# Minibinder variants against a bacterial multidrug transporter

Target, multidrug transporter (bacterial; possibly one domain of it): MTKMLVHVHTGPQDPTKATLAFLVAATAAEEEDVSVFLAGDAVHLFAPETIASLEGQGTGRLRDHLQRIEKAGGTYYLSGKSAAARGYDDSILAERPASFAMPDVLVRLAREADCVLCY

Starting minibinder: SEEEYERRARAALREVVEAARRNPDISEAEIQAILNRHLGEGAVSESRLGSIKLTVRYALSLAKKRRSDAEAREVIEEFVDNVARKLLRARRN

Predicted structure:
Amino acid sequence: MTKMLVHVHTGPQDPTKATLAFLVAATAAEEEDVSVFLAGDAVHLFAPETIASLEGQGTGRLRDHLQRIEKAGGTYYLSGKSAAARGYDDSILAERPASFAMPDVLVRLAREADCVLCY
Amino acid sequence: SEEEYERRARAALREVVEAARRNPDISEAEIQAILNRHLGEGAVSESRLGSIKLTVRYALSLAKKRRSDAEAREVIEEFVDNVARKLLRARRN
Repeated sequence: MTKMLVHVHTGPQDPTKATLAFLVAATAAEEEDVSVFLAGDAVHLFAPETIASLEGQGTGRLRDHLQRIEKAGGTYYLSGKSAAARGYDDSILAERPASFAMPDVLVRLAREADCVLCY
Repeated sequence: SEEEYERRARAALREVVEAARRNPDISEAEIQAILNRHLGEGAVSESRLGSIKLTVRYALSLAKKRRSDAEAREVIEEFVDNVARKLLRARRN
């Protein structure tokens, strides 16, 4: 098994579930080709102040998980429609291995993945 | 052989890095052309091309922030190692 998609809908209003998604993605990225797709309220997770502060109960810090994913070669896709609807522009991607994407990319990632996890 | 494939994958990825250094807006089609020359047609799926583009750009960003050429090369070789291992694993499946 070589490809995993982590599809995240949960935003910072549920810190434990949101950080769990990224903990799982970071853990999988050690051995698997991991992509994370953020949609809906999950796009808020990429806001710099949220990355700096979000921590879940027993599920660690978002900041630490992002560092692990990026070091391991994981990638992110943010729903372009979800981001625009919430007032984000290209700067939310920072210099991370991230791109805006539309639903066609999500469908392609899911079809090519050996495993899909949704949070 | 797996050893030869890995050697070719590393060479391909190093060429992708150099192409991306010259053109930060390198296309997936250009990355695909490089990978195909080294590994054969259809060696890498569309989703992997997207991943490679994003991670090459990220690796170059990190390397640019290093104080020495040696540290910058280390960053690039870590990227090459990670992606080559994933490509070899994908080939086995």

Every statement about binding on this page rests on a model's predicted score for the interface, and the structures are computed too; nothing here is measured.

## L54E and E78N

The starting design is the first template. Its L54, on helix 3, packs against target T75, Y77, P97, A98 and S99. E78, on helix 4, sits at the edge of contact with target K71. This variant changes L to E at position 54 and E to N at position 78.

Following L54E and E78N, the modelled complex shows badly impaired binding, and the template stays as it is. The model settles on no reliable placement for either new residue, so new contacts can't be read. A likely factor is the charge that E54 would bring to a largely nonpolar patch, but the two changes are not separated.

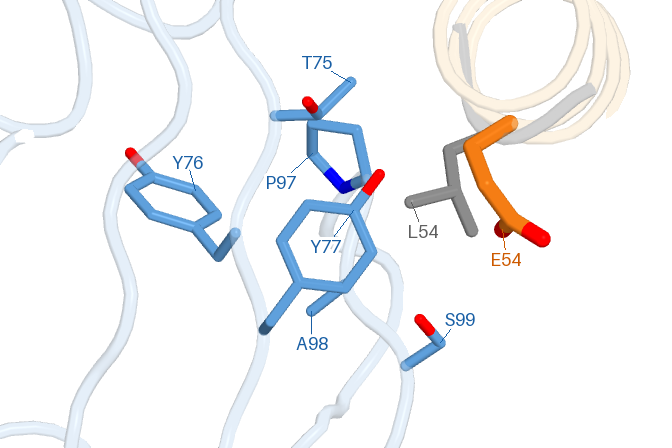
Close-up of L54E with target residues T75, Y76, Y77, P97, A98 and S99; the old side chain is gray, the new one orange and the target blue. Here and below, any dashes link polar atoms that lie close in one sampled model; a bond that most other predictions lack is treated as absent in the text.

## Y58V

Y58 lies one helical turn after L54. It hydrogen-bonds to target E70 and packs on E70, R96 and P97. The only change is Y to V at position 58.

Under Y58V, predicted affinity for the target goes down steeply, so the template keeps its tyrosine. The new side chain has no dependable modelled position. Valine is smaller and has no polar group, so it cannot replace the hydrogen bond to E70, which probably accounts for part of the loss.

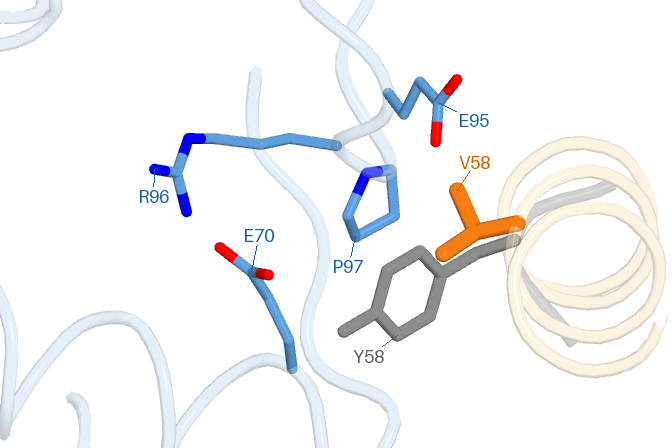
Close-up of Y58V beside target residues E70, E95, R96 and P97.

## L54A, N82E and K86E

L54 is changed again, this time to A, along with two helix 4 residues. N82 hydrogen-bonds to the backbone of target K71. K86 hydrogen-bonds to the backbone of target E32 and A72 and packs on D33. Both become E.

Relative to the template, predicted binding deteriorates greatly, and none of the three changes is kept. No new contact is modelled with confidence. The E at position 86 would put negative charge beside target E32 and D33, a plausible source of repulsion, while A54 would fill less space than leucine. The variant can't say which change matters most.

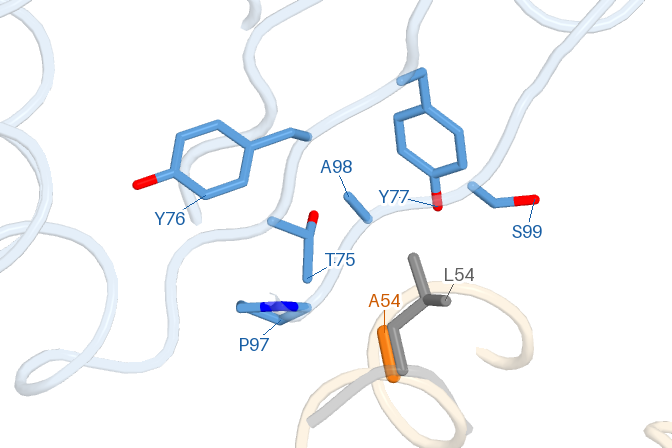
Close-up of L54A, laid onto the earlier design's pose, with target residues T75, Y76, Y77, P97, A98 and S99.

## Y58Q, S61A and A90V

Here Y58, with its E70 hydrogen bond and its packing on E70, R96 and P97, becomes Q. S61, one turn further along helix 3, hydrogen-bonds to target E95 and becomes A. A90, near the end of helix 4 and just within reach of target T2, becomes V.

Following Y58Q, S61A and A90V, the complex shows essentially unchanged predicted binding, and the template is retained. Q58 keeps the hydrogen bond to E70 and still packs on R96 and P97. A61 packs on E95 without the hydrogen bond, and V90 has no steady contact. Elsewhere, E78 gains a salt bridge with K71, and K86 gains one with D33 plus a hydrogen bond to the backbone of G73. The result may reflect how much of tyrosine's role glutamine preserves, though the other changes could be offsetting a loss.

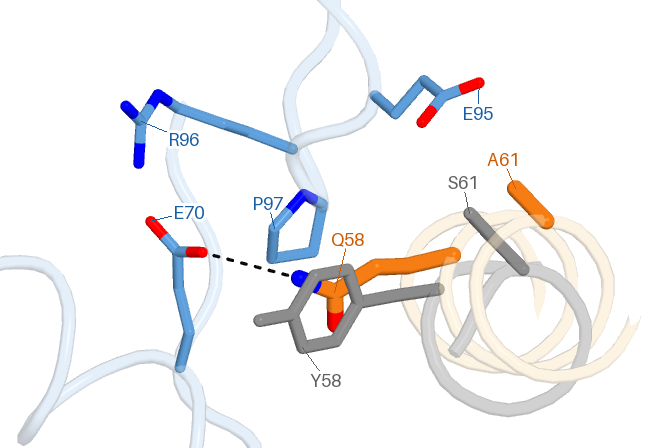
Close-up of Y58Q and S61A with target residues E70, E95, R96 and P97.

## Y58K

The template still has Y58, touching target E70, R96 and P97. This variant changes it to K and nothing else.

Under Y58K, affinity is predicted to go down by a large margin, and the change is dropped. K58 forms a salt bridge with E70 and packs on P97, but the packing on R96 is gone. E78 and K86 gain salt bridges with K71 and D33, and K86 also packs on M1, yet none of this rescues the prediction. Lysine's positive charge close to R96 is a probable drawback.

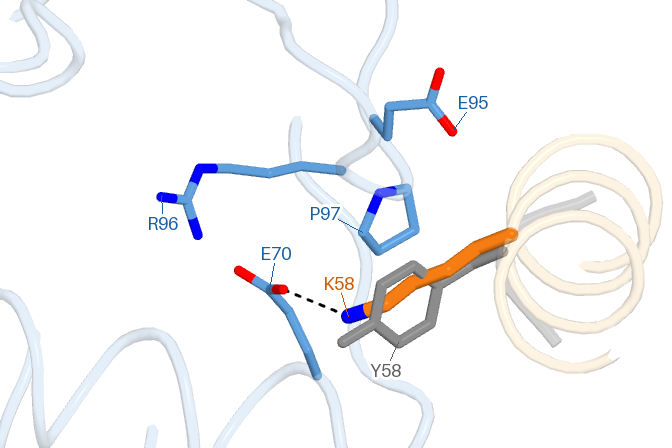
Close-up of Y58K with target residues E70, E95, R96 and P97.

## L54H, E78W and R85K

L54, packed against target T75, Y77, P97, A98 and S99, becomes H. On helix 4, E78 at the edge of K71 becomes W, and R85 at the edge of target E30 becomes K.

Relative to the template, predicted binding for this combination deteriorates heavily, so the template does not move. H54 still packs on T75, Y77 and P97 and hydrogen-bonds to S99, but it no longer packs on A98. W78 packs on K71 and hydrogen-bonds to its backbone, while K85 has no steady contact. T55 loses its packing on G73, and K86 loses its packing on D33. Histidine is more polar than leucine and may suit this patch less well, although three changes share the result.

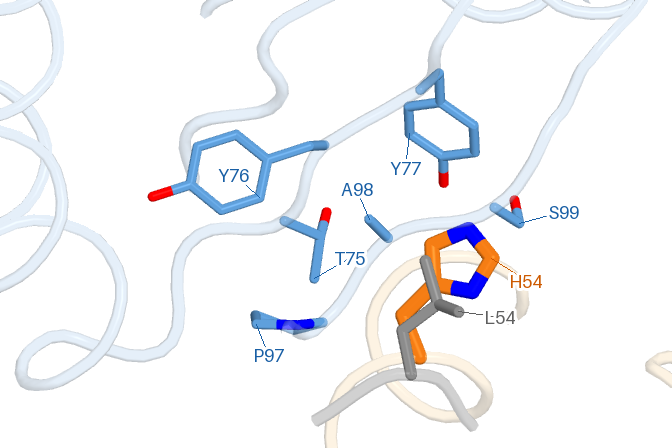
Close-up of L54H with target residues T75, Y76, Y77, P97, A98 and S99.

## T55K

T55, next to L54 on helix 3, packs on target G73 and makes no other listed contact. It becomes K.

Following T55K, the complex shows improved predicted binding, and the variant becomes the template. K55 forms a salt bridge with target D33, hydrogen-bonds to the backbone of G73 and packs on G73 and T75. On helix 4, the hydrogen bond from N82 shifts from the backbone of K71 to that of A72. As the only change, T55K can take the credit, and the likely reason is the pairing of lysine's positive charge with D33.

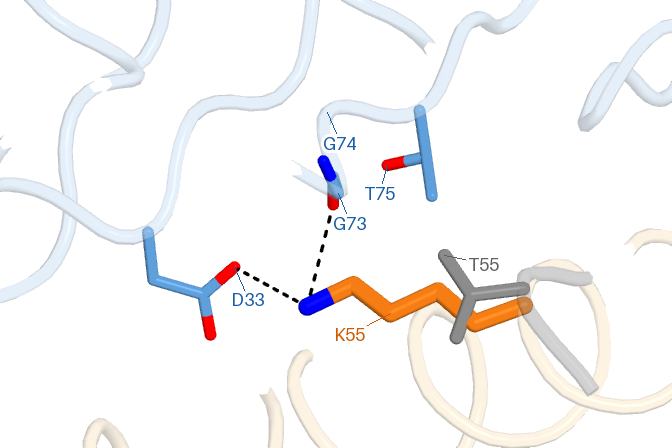
Close-up of T55K with target residues D33, G73, G74 and T75.

## Y58H and N82I

With K55 in place, Y58 still contacts target E70, R96 and P97, and N82 hydrogen-bonds to the backbone of A72. They become H and I.

Under Y58H and N82I, affinity is predicted to go down strongly, and the template remains the T55K design. H58 hydrogen-bonds to the backbone of E95 and packs on P97 but loses E70 and R96. I82 only skims K71, A72 and G73, since its hydrocarbon side chain cannot hydrogen-bond. Further off, E46 loses its salt bridge with R108. This variant alone doesn't show which change costs more.

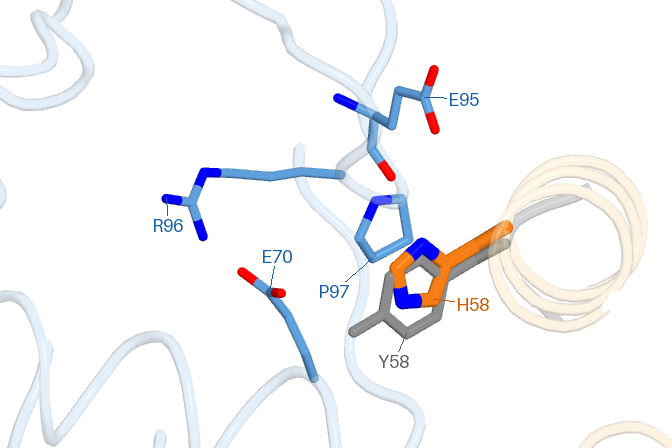
Close-up of Y58H with target residues E70, E95, R96 and P97.

## S47T

S47, near the start of helix 3, hydrogen-bonds to target E112 through both side chain and backbone, and packs on it. It becomes T.

Relative to the template, predicted binding is about the same, so S47 stays for now. T47 hydrogen-bonds to K3 and E112 and packs on R108, L109 and E112, though the backbone hydrogen bond is no longer seen. Threonine keeps serine's hydroxyl and adds a methyl group, which fits the wider packing. The contacts don't explain why this brings no predicted gain.

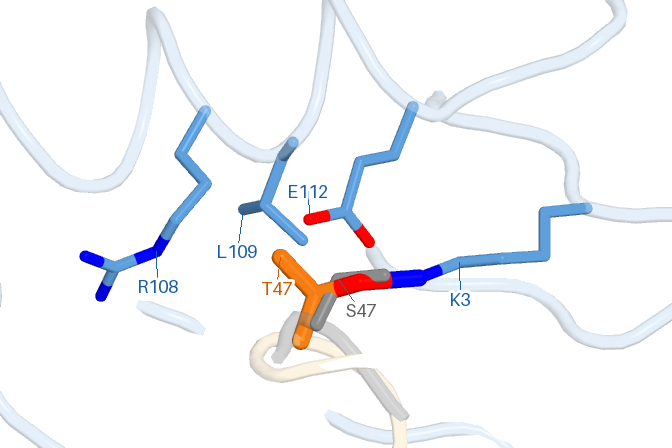
Close-up of S47T with target residues K3, R108, L109 and E112.

## Y58H

The histidine change at position 58 returns without N82I. In the template, Y58 still hydrogen-bonds to target E70 and packs on E70, R96 and P97.

Following Y58H, the complex shows severely impaired predicted binding, and the template keeps Y58. H58 packs on R96 and P97 and hydrogen-bonds to the backbone of E95, but contact with E70 is lost. So are the E46 salt bridge with R108 and the R89 salt bridge with E32. This change is therefore enough for a large predicted loss without N82I, and the missing E70 contact is a reasonable suspect.

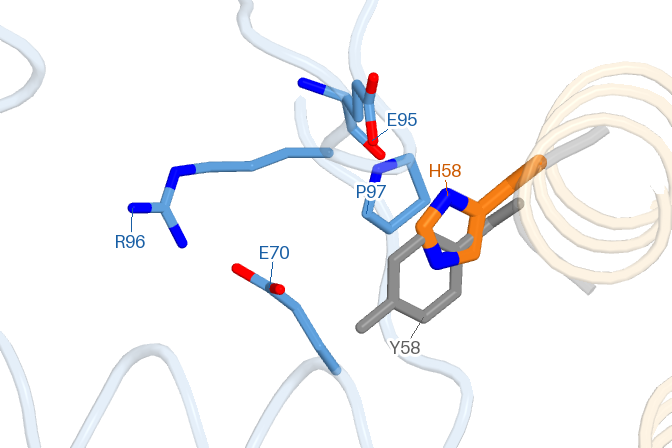
Close-up of Y58H as a single change, with target residues E70, E95, R96 and P97.

## R48S

R48, on helix 3, hydrogen-bonds to target T2, forms a salt bridge with D33 and packs on K3. It becomes S.

Under R48S, predicted affinity holds roughly steady, and the template is not replaced. S48 hydrogen-bonds to K3, and R89 loses its salt bridge with E32. Arginine pairs well with D33 but puts like charge beside K3. Serine gives up both effects, which may be why the balance hardly shifts.

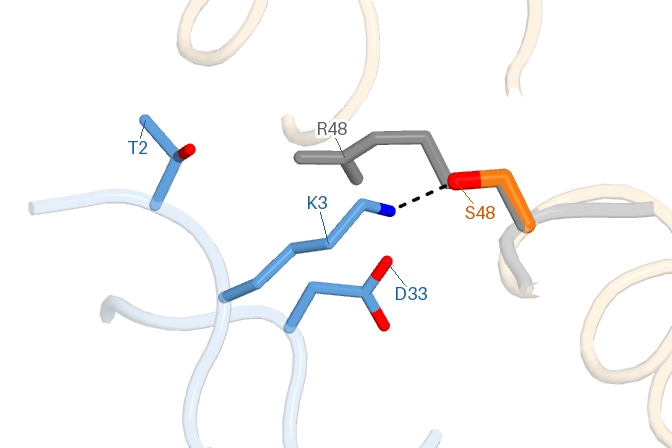
Close-up of R48S with target residues T2, K3 and D33.

## S47Q, R48H and K65H

Three helix 3 residues change together. S47, bonded to target E112, becomes Q. R48, in contact with T2, K3 and D33, becomes H. K65, which forms a salt bridge with E95, also becomes H.

Relative to the template, predicted binding deteriorates drastically, and all three changes are discarded. The model gives no trustworthy position for any of the new side chains, so the contacts don't explain the fall or point to one change.

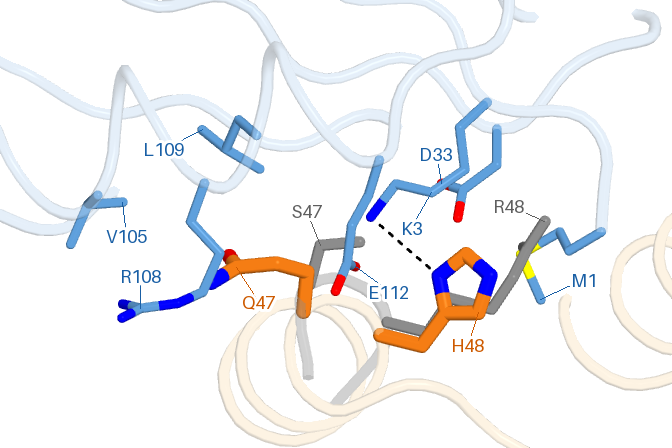
Close-up of S47Q and R48H with target residues M1, K3, D33, V105, R108, L109 and E112.

## S47T, R48S and S51N

S47T and R48S now appear together, joined by a change at S51. That serine lies on helix 3, near target K3, D33, S35, T75 and Y77 but without firm contact. It becomes N.

Following S47T, R48S and S51N, the complex shows improved predicted binding, and all three changes join T55K in the template. N51 hydrogen-bonds to D33, S35, T75 and Y77 and packs on T75. T47 packs on R108, L109 and E112, S48 hydrogen-bonds to K3, and S45 gains a hydrogen bond to K3. S47T and R48S each left the prediction about level when alone, so N51's polar side chain probably contributes, but S51N is never tested by itself.

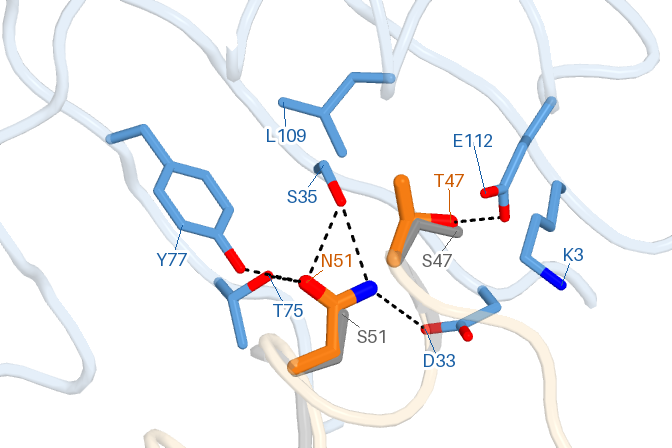
Close-up of S47T and S51N with target residues K3, D33, S35, T75, Y77, L109 and E112.

## S45T and G50D

S45, in the loop before helix 3, hydrogen-bonds to target K3 and E112 and becomes T. G50, at the edge of target Y77, becomes D.

Under S45T and G50D, affinity is predicted to go down sharply, so both positions revert. T45 keeps E112 but loses K3. D50 gains no firm contact, N51 loses its hydrogen bond to D33, and L54 loses its packing on P97. Added negative charge near D33 may contribute, but the changes are not separated.

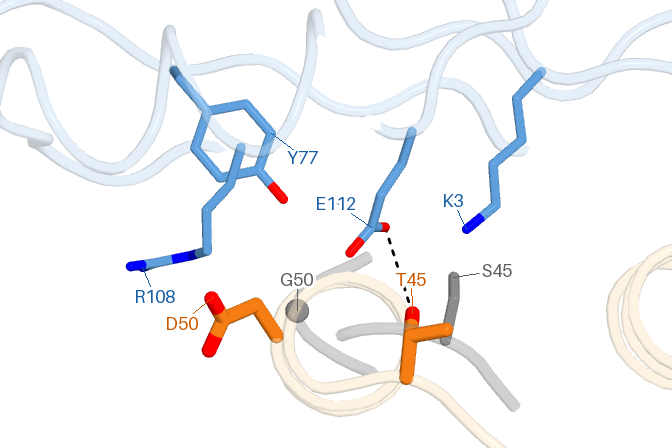
Close-up of S45T and G50D with target residues K3, Y77, R108 and E112.

## S45Q, K55H and Y58A

S45, bonded to target K3 and E112, becomes Q. K55, paired with D33 and in contact with G73 and T75, becomes H. Y58, packed on E70, R96 and P97, becomes A.

Relative to the template, predicted binding deteriorates markedly, and nothing is carried forward. Q45 packs on K3 without either hydrogen bond. H55 still bonds around G73 and T75 but loses D33, and A58 reaches only P97. E46 also loses its contacts with R108. The small A58 side chain leaves much of tyrosine's surface unreplaced, a likely part of a shared loss.

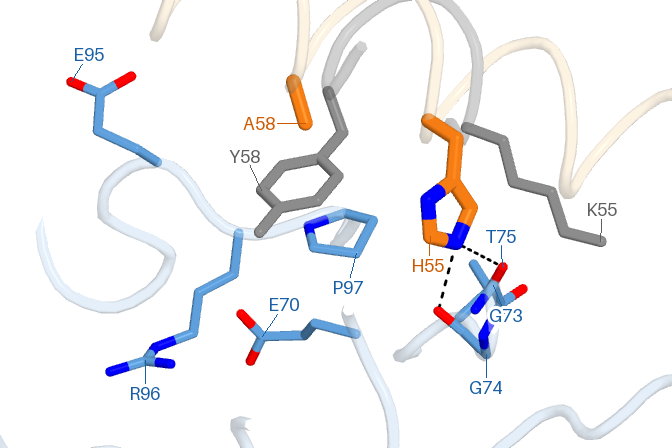
Close-up of K55H and Y58A with target residues E70, G73, G74, T75, E95, R96 and P97.

## G50M and S61Y

G50, at the edge of target Y77, becomes M. S61, at the edge of target E95, becomes Y.

Following G50M and S61Y, the complex shows improved predicted binding, and both changes enter the template. M50 packs on Y77 and Y61 packs on E95, while K65 loses its salt bridge with E95. The larger side chains probably help by covering more of the target, but the gain belongs to the pair.

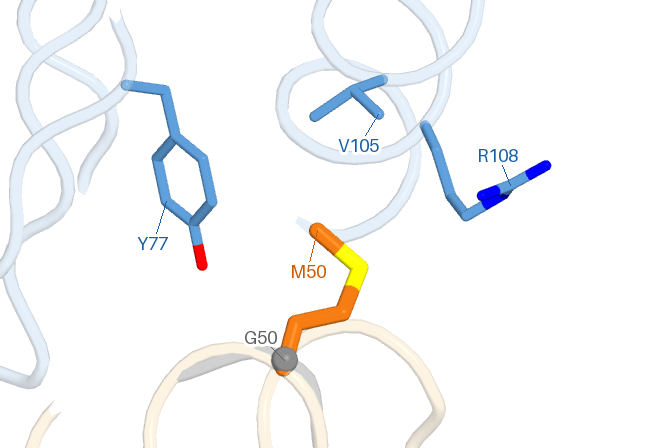
Close-up of G50M with target residues Y77, V105 and R108.

## The final design

The last template is the best design overall. It carries S47T, R48S, G50M, S51N, T55K and S61Y, and is predicted to bind far better than the start.

Final minibinder: SEEEYERRARAALREVVEAARRNPDISEAEIQAILNRHLGEGAVSETSLMNIKLKVRYALYLAKKRRSDAEAREVIEEFVDNVARKLLRARRN

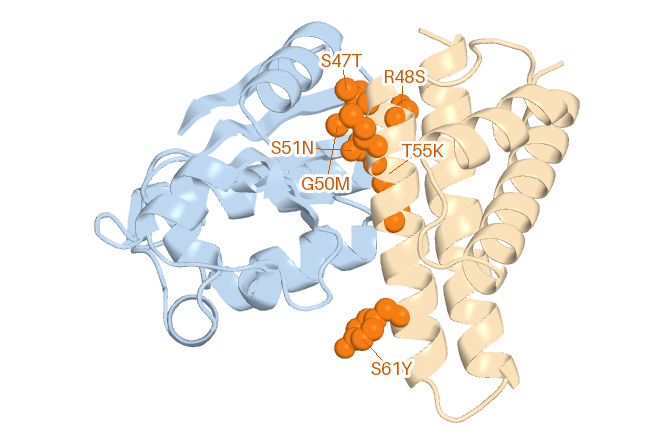
The whole final complex, with the target pale blue, the binder pale orange and the side chains that differ from the start shown as orange spheres.

## What this target wants from a binder

The predictions favor a helix 3 that combines a nonpolar center with polar and charged contacts around it. Position 54 faces T75, Y77, P97, A98 and S99, and leucine is the safest choice: E, A and H all accompany large predicted losses, though always with other changes. Position 58 favors tyrosine, which reaches E70, R96 and P97 together. V, K and H each fail there as single changes; Q holds level, in company, while keeping those three neighbors.

Position 55 favors lysine, which pairs with D33, and this is the best-isolated gain. Asparagine at 51 and methionine at 50 look promising against the D33–Y77 region and Y77 itself, but neither is tested alone. The same doubt covers tyrosine at 61, beside E95. Near K3 and E112, serine at 45 is worth keeping, 47 accepts S or T, and 48 accepts R or S.

On helix 4, K86 and R89 suit the acidic stretch E30 to D33, and N82 supplies a hydrogen bond to the backbone near A72. The predictions advise against acidic residues facing that stretch and against charge in the nonpolar patch around L54, although the variants behind both warnings carry several changes.